# Reviewing nanobody edits against a Deinococcus AIG2-like protein

A lysine on one of the target's helices marks this binding site, alongside a hydrophobic patch and a cluster of glutamates. The target is a gamma-glutamylcyclotransferase AIG2-like domain-containing protein from Deinococcus, possibly just one domain of it, and the binder is a 119-residue nanobody. All structures and binding outcomes here were computed, not measured.

Target sequence: MMDLPAYVFVYGTLKPGYRNYPVALKAGPHDVVGRATLKGFTMFGLSPEFYPGITEGDGVIEGVVLKYHDMDTALPILDELEELHLDPPGYRRDVLTVHLEDGSLLDCIVYIYIRQSRLQQAGIYSIPTGVWQED

Starting nanobody: QVKLQESGGGLVQPGESLTLSCAVSVRGFSIFAMGWYRQAPGKQREMVASIFSGGTTNYLDSVKGRFTVSRDNTKNTVKLQMNSLKPEDTAIYYCNADIREGRIFTEYWGQGTQVTVSS

Numbering is sequential along each chain, not by an antibody scheme. In the starting model, the binder's Tyr37, Asn96, Asp98 and Glu107 surrounded that lysine, the target's Lys26. The target's Val23, Ile77 and Leu81 formed the hydrophobic patch, and Glu80, Glu82 and Glu83 the acidic cluster. Edits always refer to the binder, and each variant was made from the running best, initially the starting design.

## 1. F52H

Phe52, in the binder's CDR2, rested against the target's Lys26 and Ile77. Per the model, F52H probably impaired recognition of the target severely. No reliable pose emerged, but a smaller, more polar ring may have been a poor cover for isoleucine and the lysine's hydrocarbon stem.

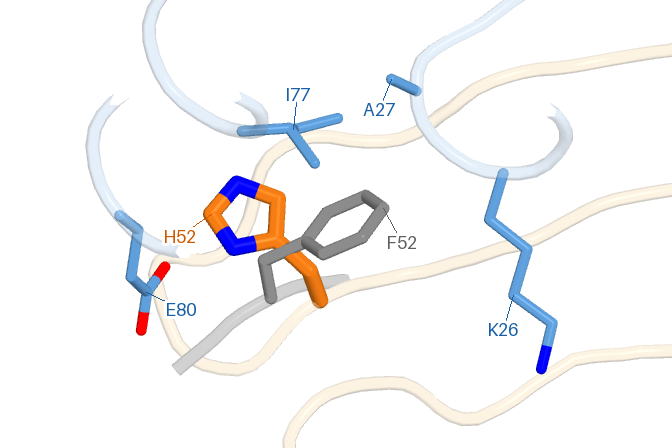
F52H near the target's Lys26, Ile77 and Glu80, with the old side chain gray, the new one orange and target residues blue. Only one of the repeated predictions is pictured each time, with dashes for its possible hydrogen bonds; a bond that most other predictions lack is treated as absent in the text.

## 2. F32W, F52L and S53R

The binder's Phe32, in CDR1, lay against the target's Val23, Glu80 and Leu81. Phe52 met Lys26 and Ile77, while Ser53 hydrogen-bonded to Glu80. Against the target, this variant was predicted to perform far worse than the running best. The model could not place it confidently. Crowding from tryptophan or arginine and the loss of the ring at 52 were all possible causes.

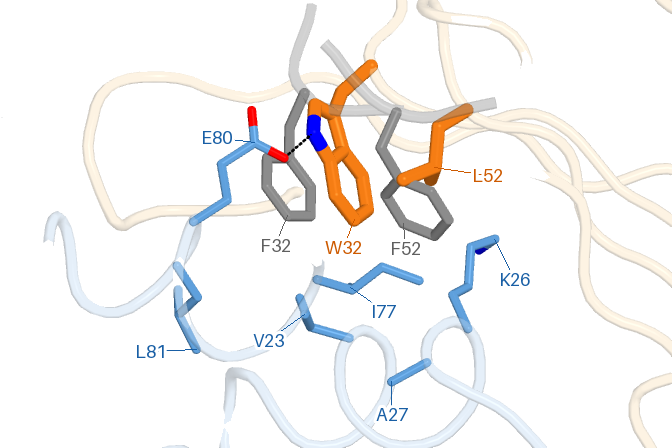
F32W and F52L near the target's Val23, Lys26, Ile77 and Leu81.

## 3. F32S, N58D and R100L

Phe32 covered the target's Val23 and Leu81, while Asn58, in CDR2, hydrogen-bonded to the Lys26 backbone and touched Thr73. Arg100, in CDR3, formed a salt bridge with Glu83 and hydrogen bonds to the Glu80 and Leu81 backbone. What this variant did to predicted binding, relative to the running best, was reduce it sharply. Its pose was uncertain, though serine offers little hydrophobic cover and leucine cannot reproduce arginine's polar bonds.

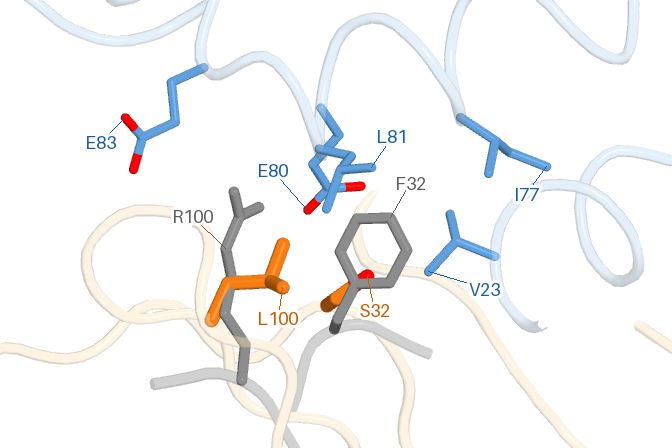
R100L and F32S near the target's Val23, Glu80, Leu81 and Glu83.

## 4. F52I, N58Y and G102L

Phe52 and Asn58 both contacted the target's Lys26, and Gly102, in CDR3, only grazed Glu83. Against the running best, these edits were predicted to leave a much poorer binder. No dependable pose was found. Losing the flat ring, adding bulk at 58 or stiffening the loop could each have contributed.

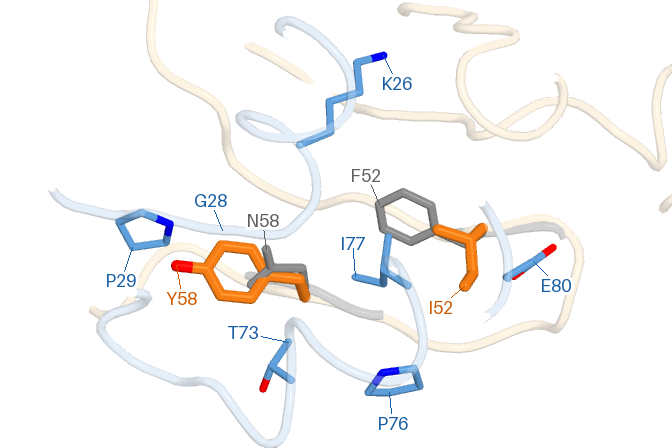
F52I and N58Y, laid onto the earlier design's pose, near the target's Lys26, Thr73 and Ile77.

## 5. R103I

The binder's Arg103, in CDR3, lay against the target's Tyr51 and Tyr91, formed a salt bridge with Glu82 and hydrogen-bonded to the Leu81 backbone. Its own backbone bonded to Asn20. In the R103I variant, the modelled bond with the target was weaker than in the running best.

Isoleucine kept the Asn20 bond and touched Glu49 and Tyr51, but lost Leu81, Glu82 and Tyr91. Arg100 also lost its packing with Leu81. A short, branched side chain probably lacked the reach and polar tip this spot called for.

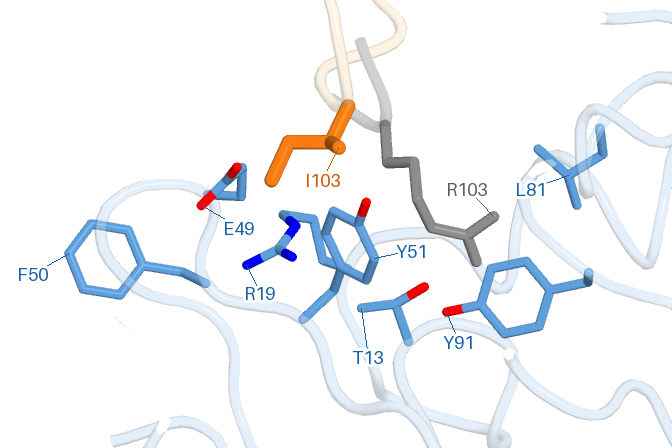
R103I near the target's Glu49, Tyr51, Leu81 and Tyr91.

## 6. N58V

Asn58 hydrogen-bonded to the backbone of the target's Lys26 and leaned on Thr73. In predicted binding, N58V versus the running best ended with the advantage to the variant, and the edit was carried forward.

Valine made only light contact with Lys26, Ala27, Thr73 and Ile77, so the contacts did not explain the gain well. A small nonpolar group may have suited this edge of the hydrophobic patch better than an amide that had to shed water.

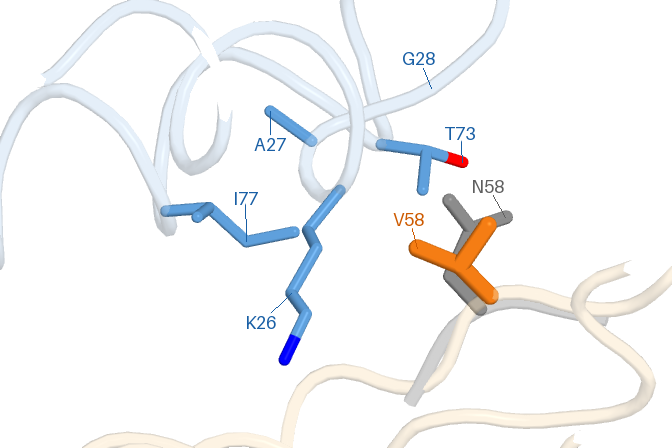
N58V near the target's Lys26, Ala27, Thr73 and Ile77.

## 7. F52M, S53D and R100E

Phe52 sat against the target's Lys26 and Ile77, Ser53 bonded to Glu80, and Arg100 paired with Glu83. Per the model, these edits probably caused a large loss of recognition. No convincing pose resulted. The new carboxylates may have been repelled by the target's glutamates, although the simultaneous loss of Phe52 left the cause open.

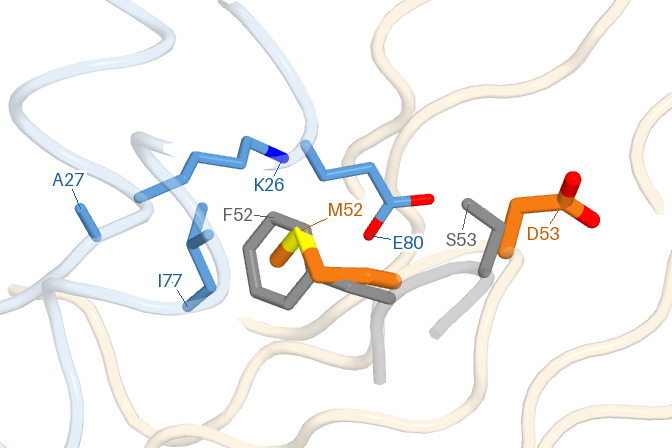
F52M and S53D near the target's Lys26, Ile77 and Glu80.

## 8. F105R

The binder's Phe105, in CDR3, nestled against the target's Asn20, Val23 and Leu81. The F105R variant was predicted to perform far worse than the running best. Its placement was unresolved, but a flexible, charged side chain was probably a poor match for this largely nonpolar surface.

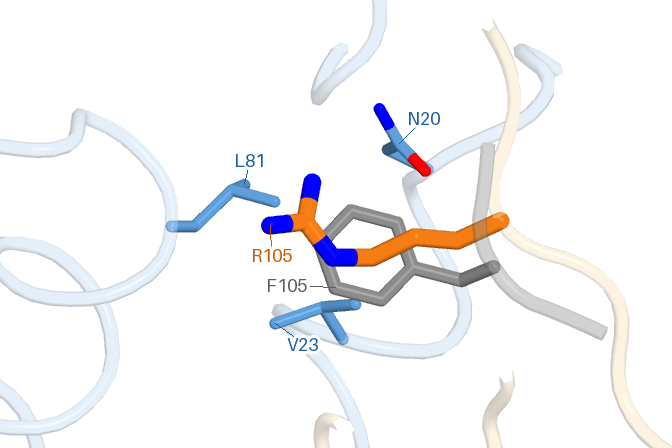
F105R near the target's Asn20, Val23 and Leu81.

## 9. N96R, R100T and R103L

In CDR3, Asn96 hydrogen-bonded to the target's Lys26, while Arg100 and Arg103 formed salt bridges with Glu83 and Glu82, respectively. The computed effect on binding, relative to the running best, was a steep reduction. The model settled on no clear pose. Removing positive charge from the acidic cluster and adding it beside a lysine were both plausible liabilities.

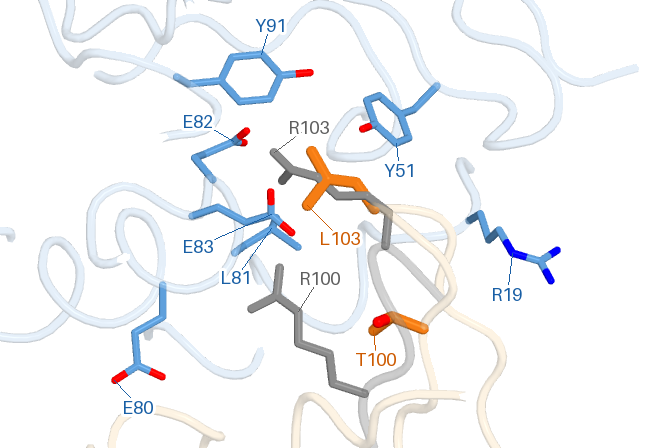
R103L and R100T near the target's Tyr51, Leu81, Glu82 and Glu83.

## 10. S30P, I31V and R103Y

Ser30 and Ile31, in CDR1, had no lasting contact with the target. Arg103 engaged its Asn20, Tyr51, Leu81 and Glu82. Against the running best, these edits were predicted to yield a better binder, and all three were kept.

Tyr103 retained the backbone bond to Asn20 and lay against Tyr51, Leu81, Glu82, Glu83 and Tyr91. It also hydrogen-bonded to Glu83 and the Glu82 backbone. A broad ring with a polar tip may have made up for the lost salt bridge. Pro30 and Val31 made no steady contact but could have shaped CDR1, so no single edit could be credited.

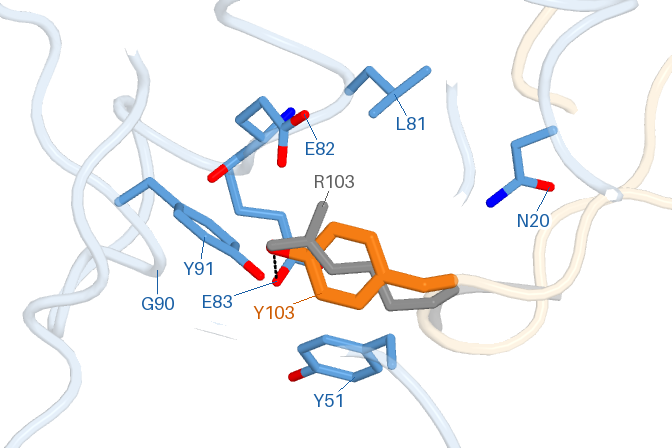
R103Y near the target's Asn20, Tyr51, Glu82, Glu83 and Tyr91.

## 11. F32L, F52Y and I104L

Phe32 and Phe52 together covered the target's Val23, Ile77 and Leu81, while Ile104, in CDR3, just brushed Arg19. In this variant, the predicted bond with the target was much weaker than in the running best. No trustworthy pose emerged. The edits looked conservative, but altering both rings may have spoiled a close fit.

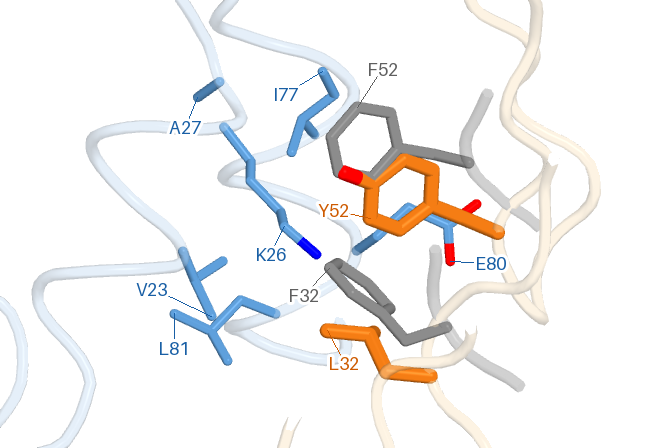
F52Y and F32L near the target's Val23, Lys26, Ile77 and Leu81.

## 12. Y103V

The binder's Tyr103 spanned the target's Tyr51, Tyr91 and the stretch from Leu81 to Glu83. Y103V versus the running best gave a large predicted advantage to the running best.

Like isoleucine earlier, valine kept the backbone bond to Asn20 and touched only Glu49 and Tyr51 besides. This suggested that the position needed a side chain long enough to reach the acidic cluster and able to hydrogen-bond there.

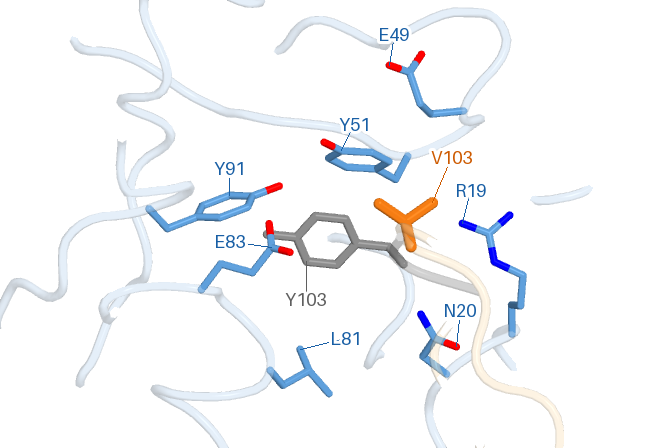
Y103V near the target's Asn20, Glu49, Tyr51, Glu83 and Tyr91.

## 13. F52W

Phe52 bridged the target's Lys26 and Ile77. Per the model, F52W probably impaired recognition badly.

Tryptophan kept both contacts and reached Val23, but the binder's Phe32 lost its own contact with Val23. The larger ring may have crowded its neighbour, disturbing the way the pair shared the hydrophobic patch.

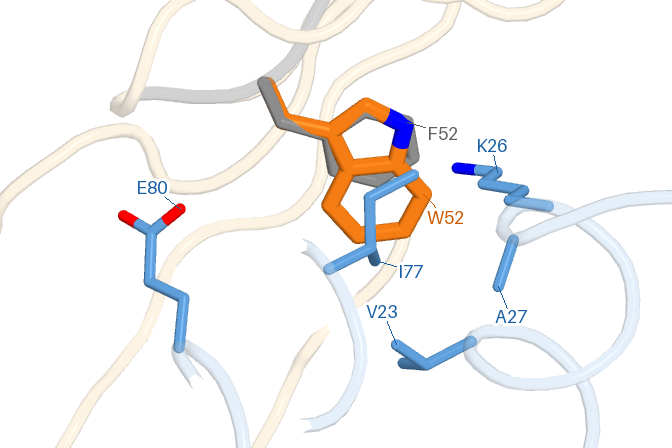
F52W near the target's Val23, Lys26 and Ile77.

## 14. F52Y

This edit, now on its own, added a hydroxyl to the ring that lay against the target's Lys26 and Ile77. The variant was expected to perform far worse against the target than the running best.

Tyrosine held Ile77 but lost Lys26. The binder's Ser53 gained a backbone hydrogen bond to Glu80, while Thr56 lost Ile77 and Tyr103 no longer packed against Glu83. Together with the histidine and tryptophan results, this suggested a snug space with little tolerance for added size or polarity.

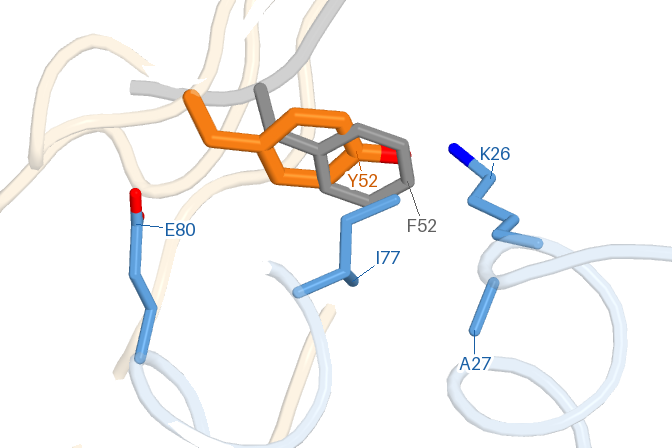
F52Y near the target's Lys26, Ala27 and Ile77.

## 15. R100L

Arg100 lay along the target's Leu81 and Glu83, forming a salt bridge with the latter and hydrogen bonds to the Glu80 and Leu81 backbone. What R100L alone did to modelled binding, relative to the running best, was reduce it greatly.

Leucine found no stable contact. The binder's Tyr103 also lost Asn20, Tyr51 and Leu81, meeting Pro48 and Glu49 instead. Arginine probably anchored CDR3 by offering charge and hydrogen-bond donors to exposed carbonyls at the end of the target's helix.

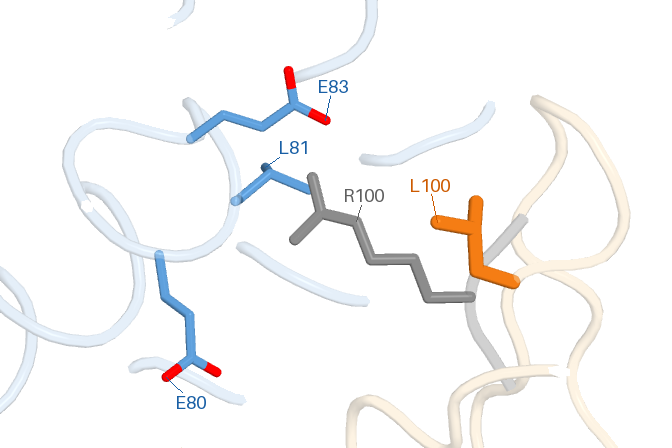
R100L near the target's Glu80, Leu81 and Glu83.

## 16. F105Y

Phe105 rested on the target's Asn20, Val23 and Leu81. Against the running best, F105Y was predicted to leave a far poorer binder.

Tyrosine kept only Leu81. The binder's Arg100 lost its packing with Leu81 and its hydrogen bonds to the target's backbone, while Tyr103 picked up Glu49. Accommodating the hydroxyl may have shifted CDR3, consistent with arginine's poor showing at this nonpolar spot.

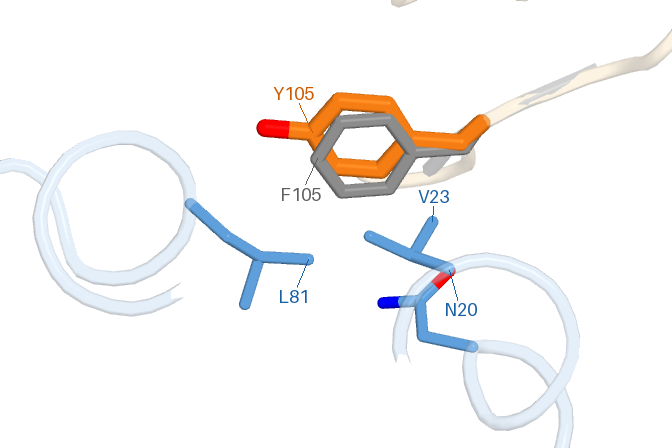
F105Y near the target's Asn20, Val23 and Leu81.

## 17. N96D, D98G and R100E

Asn96 hydrogen-bonded to the target's Lys26, Asp98 formed a salt bridge with it, and Arg100 paired with Glu83. In this variant, the computed bond with the target was far weaker than in the running best. The pose was indeterminate, so whether Asp96 could stand in for Asp98 remained unknown. Given the R100L result, losing Arg100 might have been enough by itself.

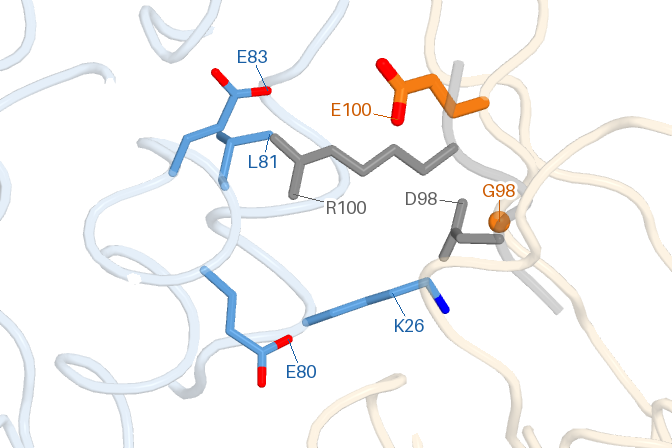
R100E and D98G near the target's Lys26, Glu80 and Glu83.

## 18. A33V

The binder's Ala33, in CDR1 next to Phe32, had no persistent target contact. A33V versus the running best gave the predicted advantage to the variant, and the edit was kept.

Valine lightly touched the target's Lys26, while the binder's Phe105 lost contact with Leu81. These changes did not clearly explain the gain, though valine may have filled a small gap beside the lysine.

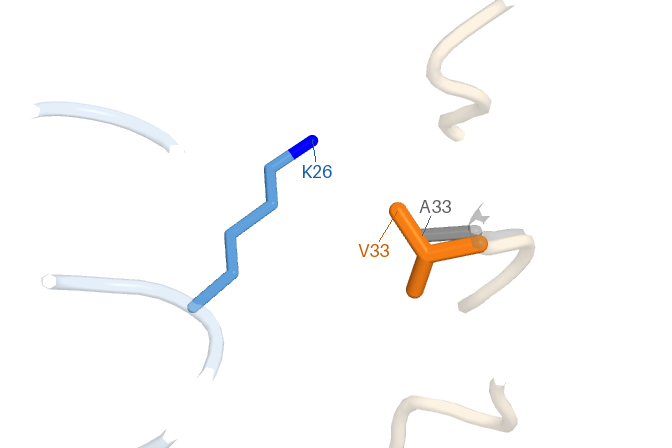
A33V near the target's Lys26.

## The final design and what the target wants

The best design overall carried S30P, I31V, A33V, N58V and R103Y. It was predicted to bind far better than the start, with a confidently modelled interface.

Final nanobody: QVKLQESGGGLVQPGESLTLSCAVSVRGFPVFVMGWYRQAPGKQREMVASIFSGGTTVYLDSVKGRFTVSRDNTKNTVKLQMNSLKPEDTAIYYCNADIREGYIFTEYWGQGTQVTVSS

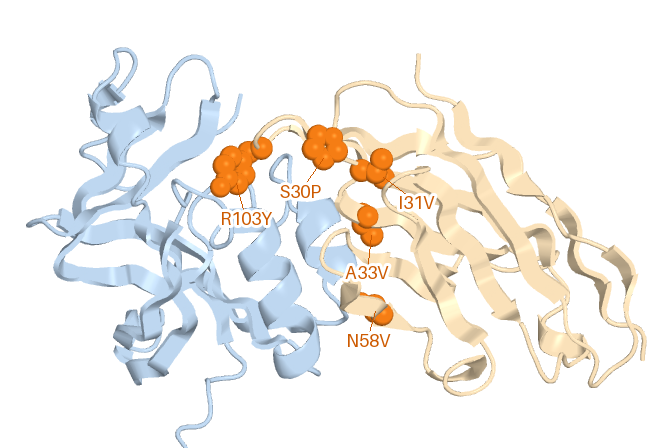
The final complex, with the target pale blue, the binder pale orange and side chains that differ from the start as orange spheres.

The predictions favored keeping phenylalanine at binder positions 52 and 105, over the target's Lys26 and Ile77 and its Asn20 and Val23, respectively. Even tyrosine was costly at either. Phe32 completed this hydrophobic cover, though it was only ever changed alongside other edits.

At the acidic cluster, they favored arginine at 100 and a long side chain capable of hydrogen bonding at 103, where the best design had tyrosine. The binder's Ser53 and the Gly54 backbone bonded to the target's Glu80, while Asn96, Asp98 and Glu107 gave Lys26 its polar partners. None of these was tested alone. At the margins, valine was favored at 33 and 58 despite making only light contact.

The predictions argued against added bulk or polarity at 52 and 105, short aliphatic side chains at 103 and giving up the arginine at 100. Less certainly, they also discouraged placing acids near the target's glutamates or positive charge beside its Lys26.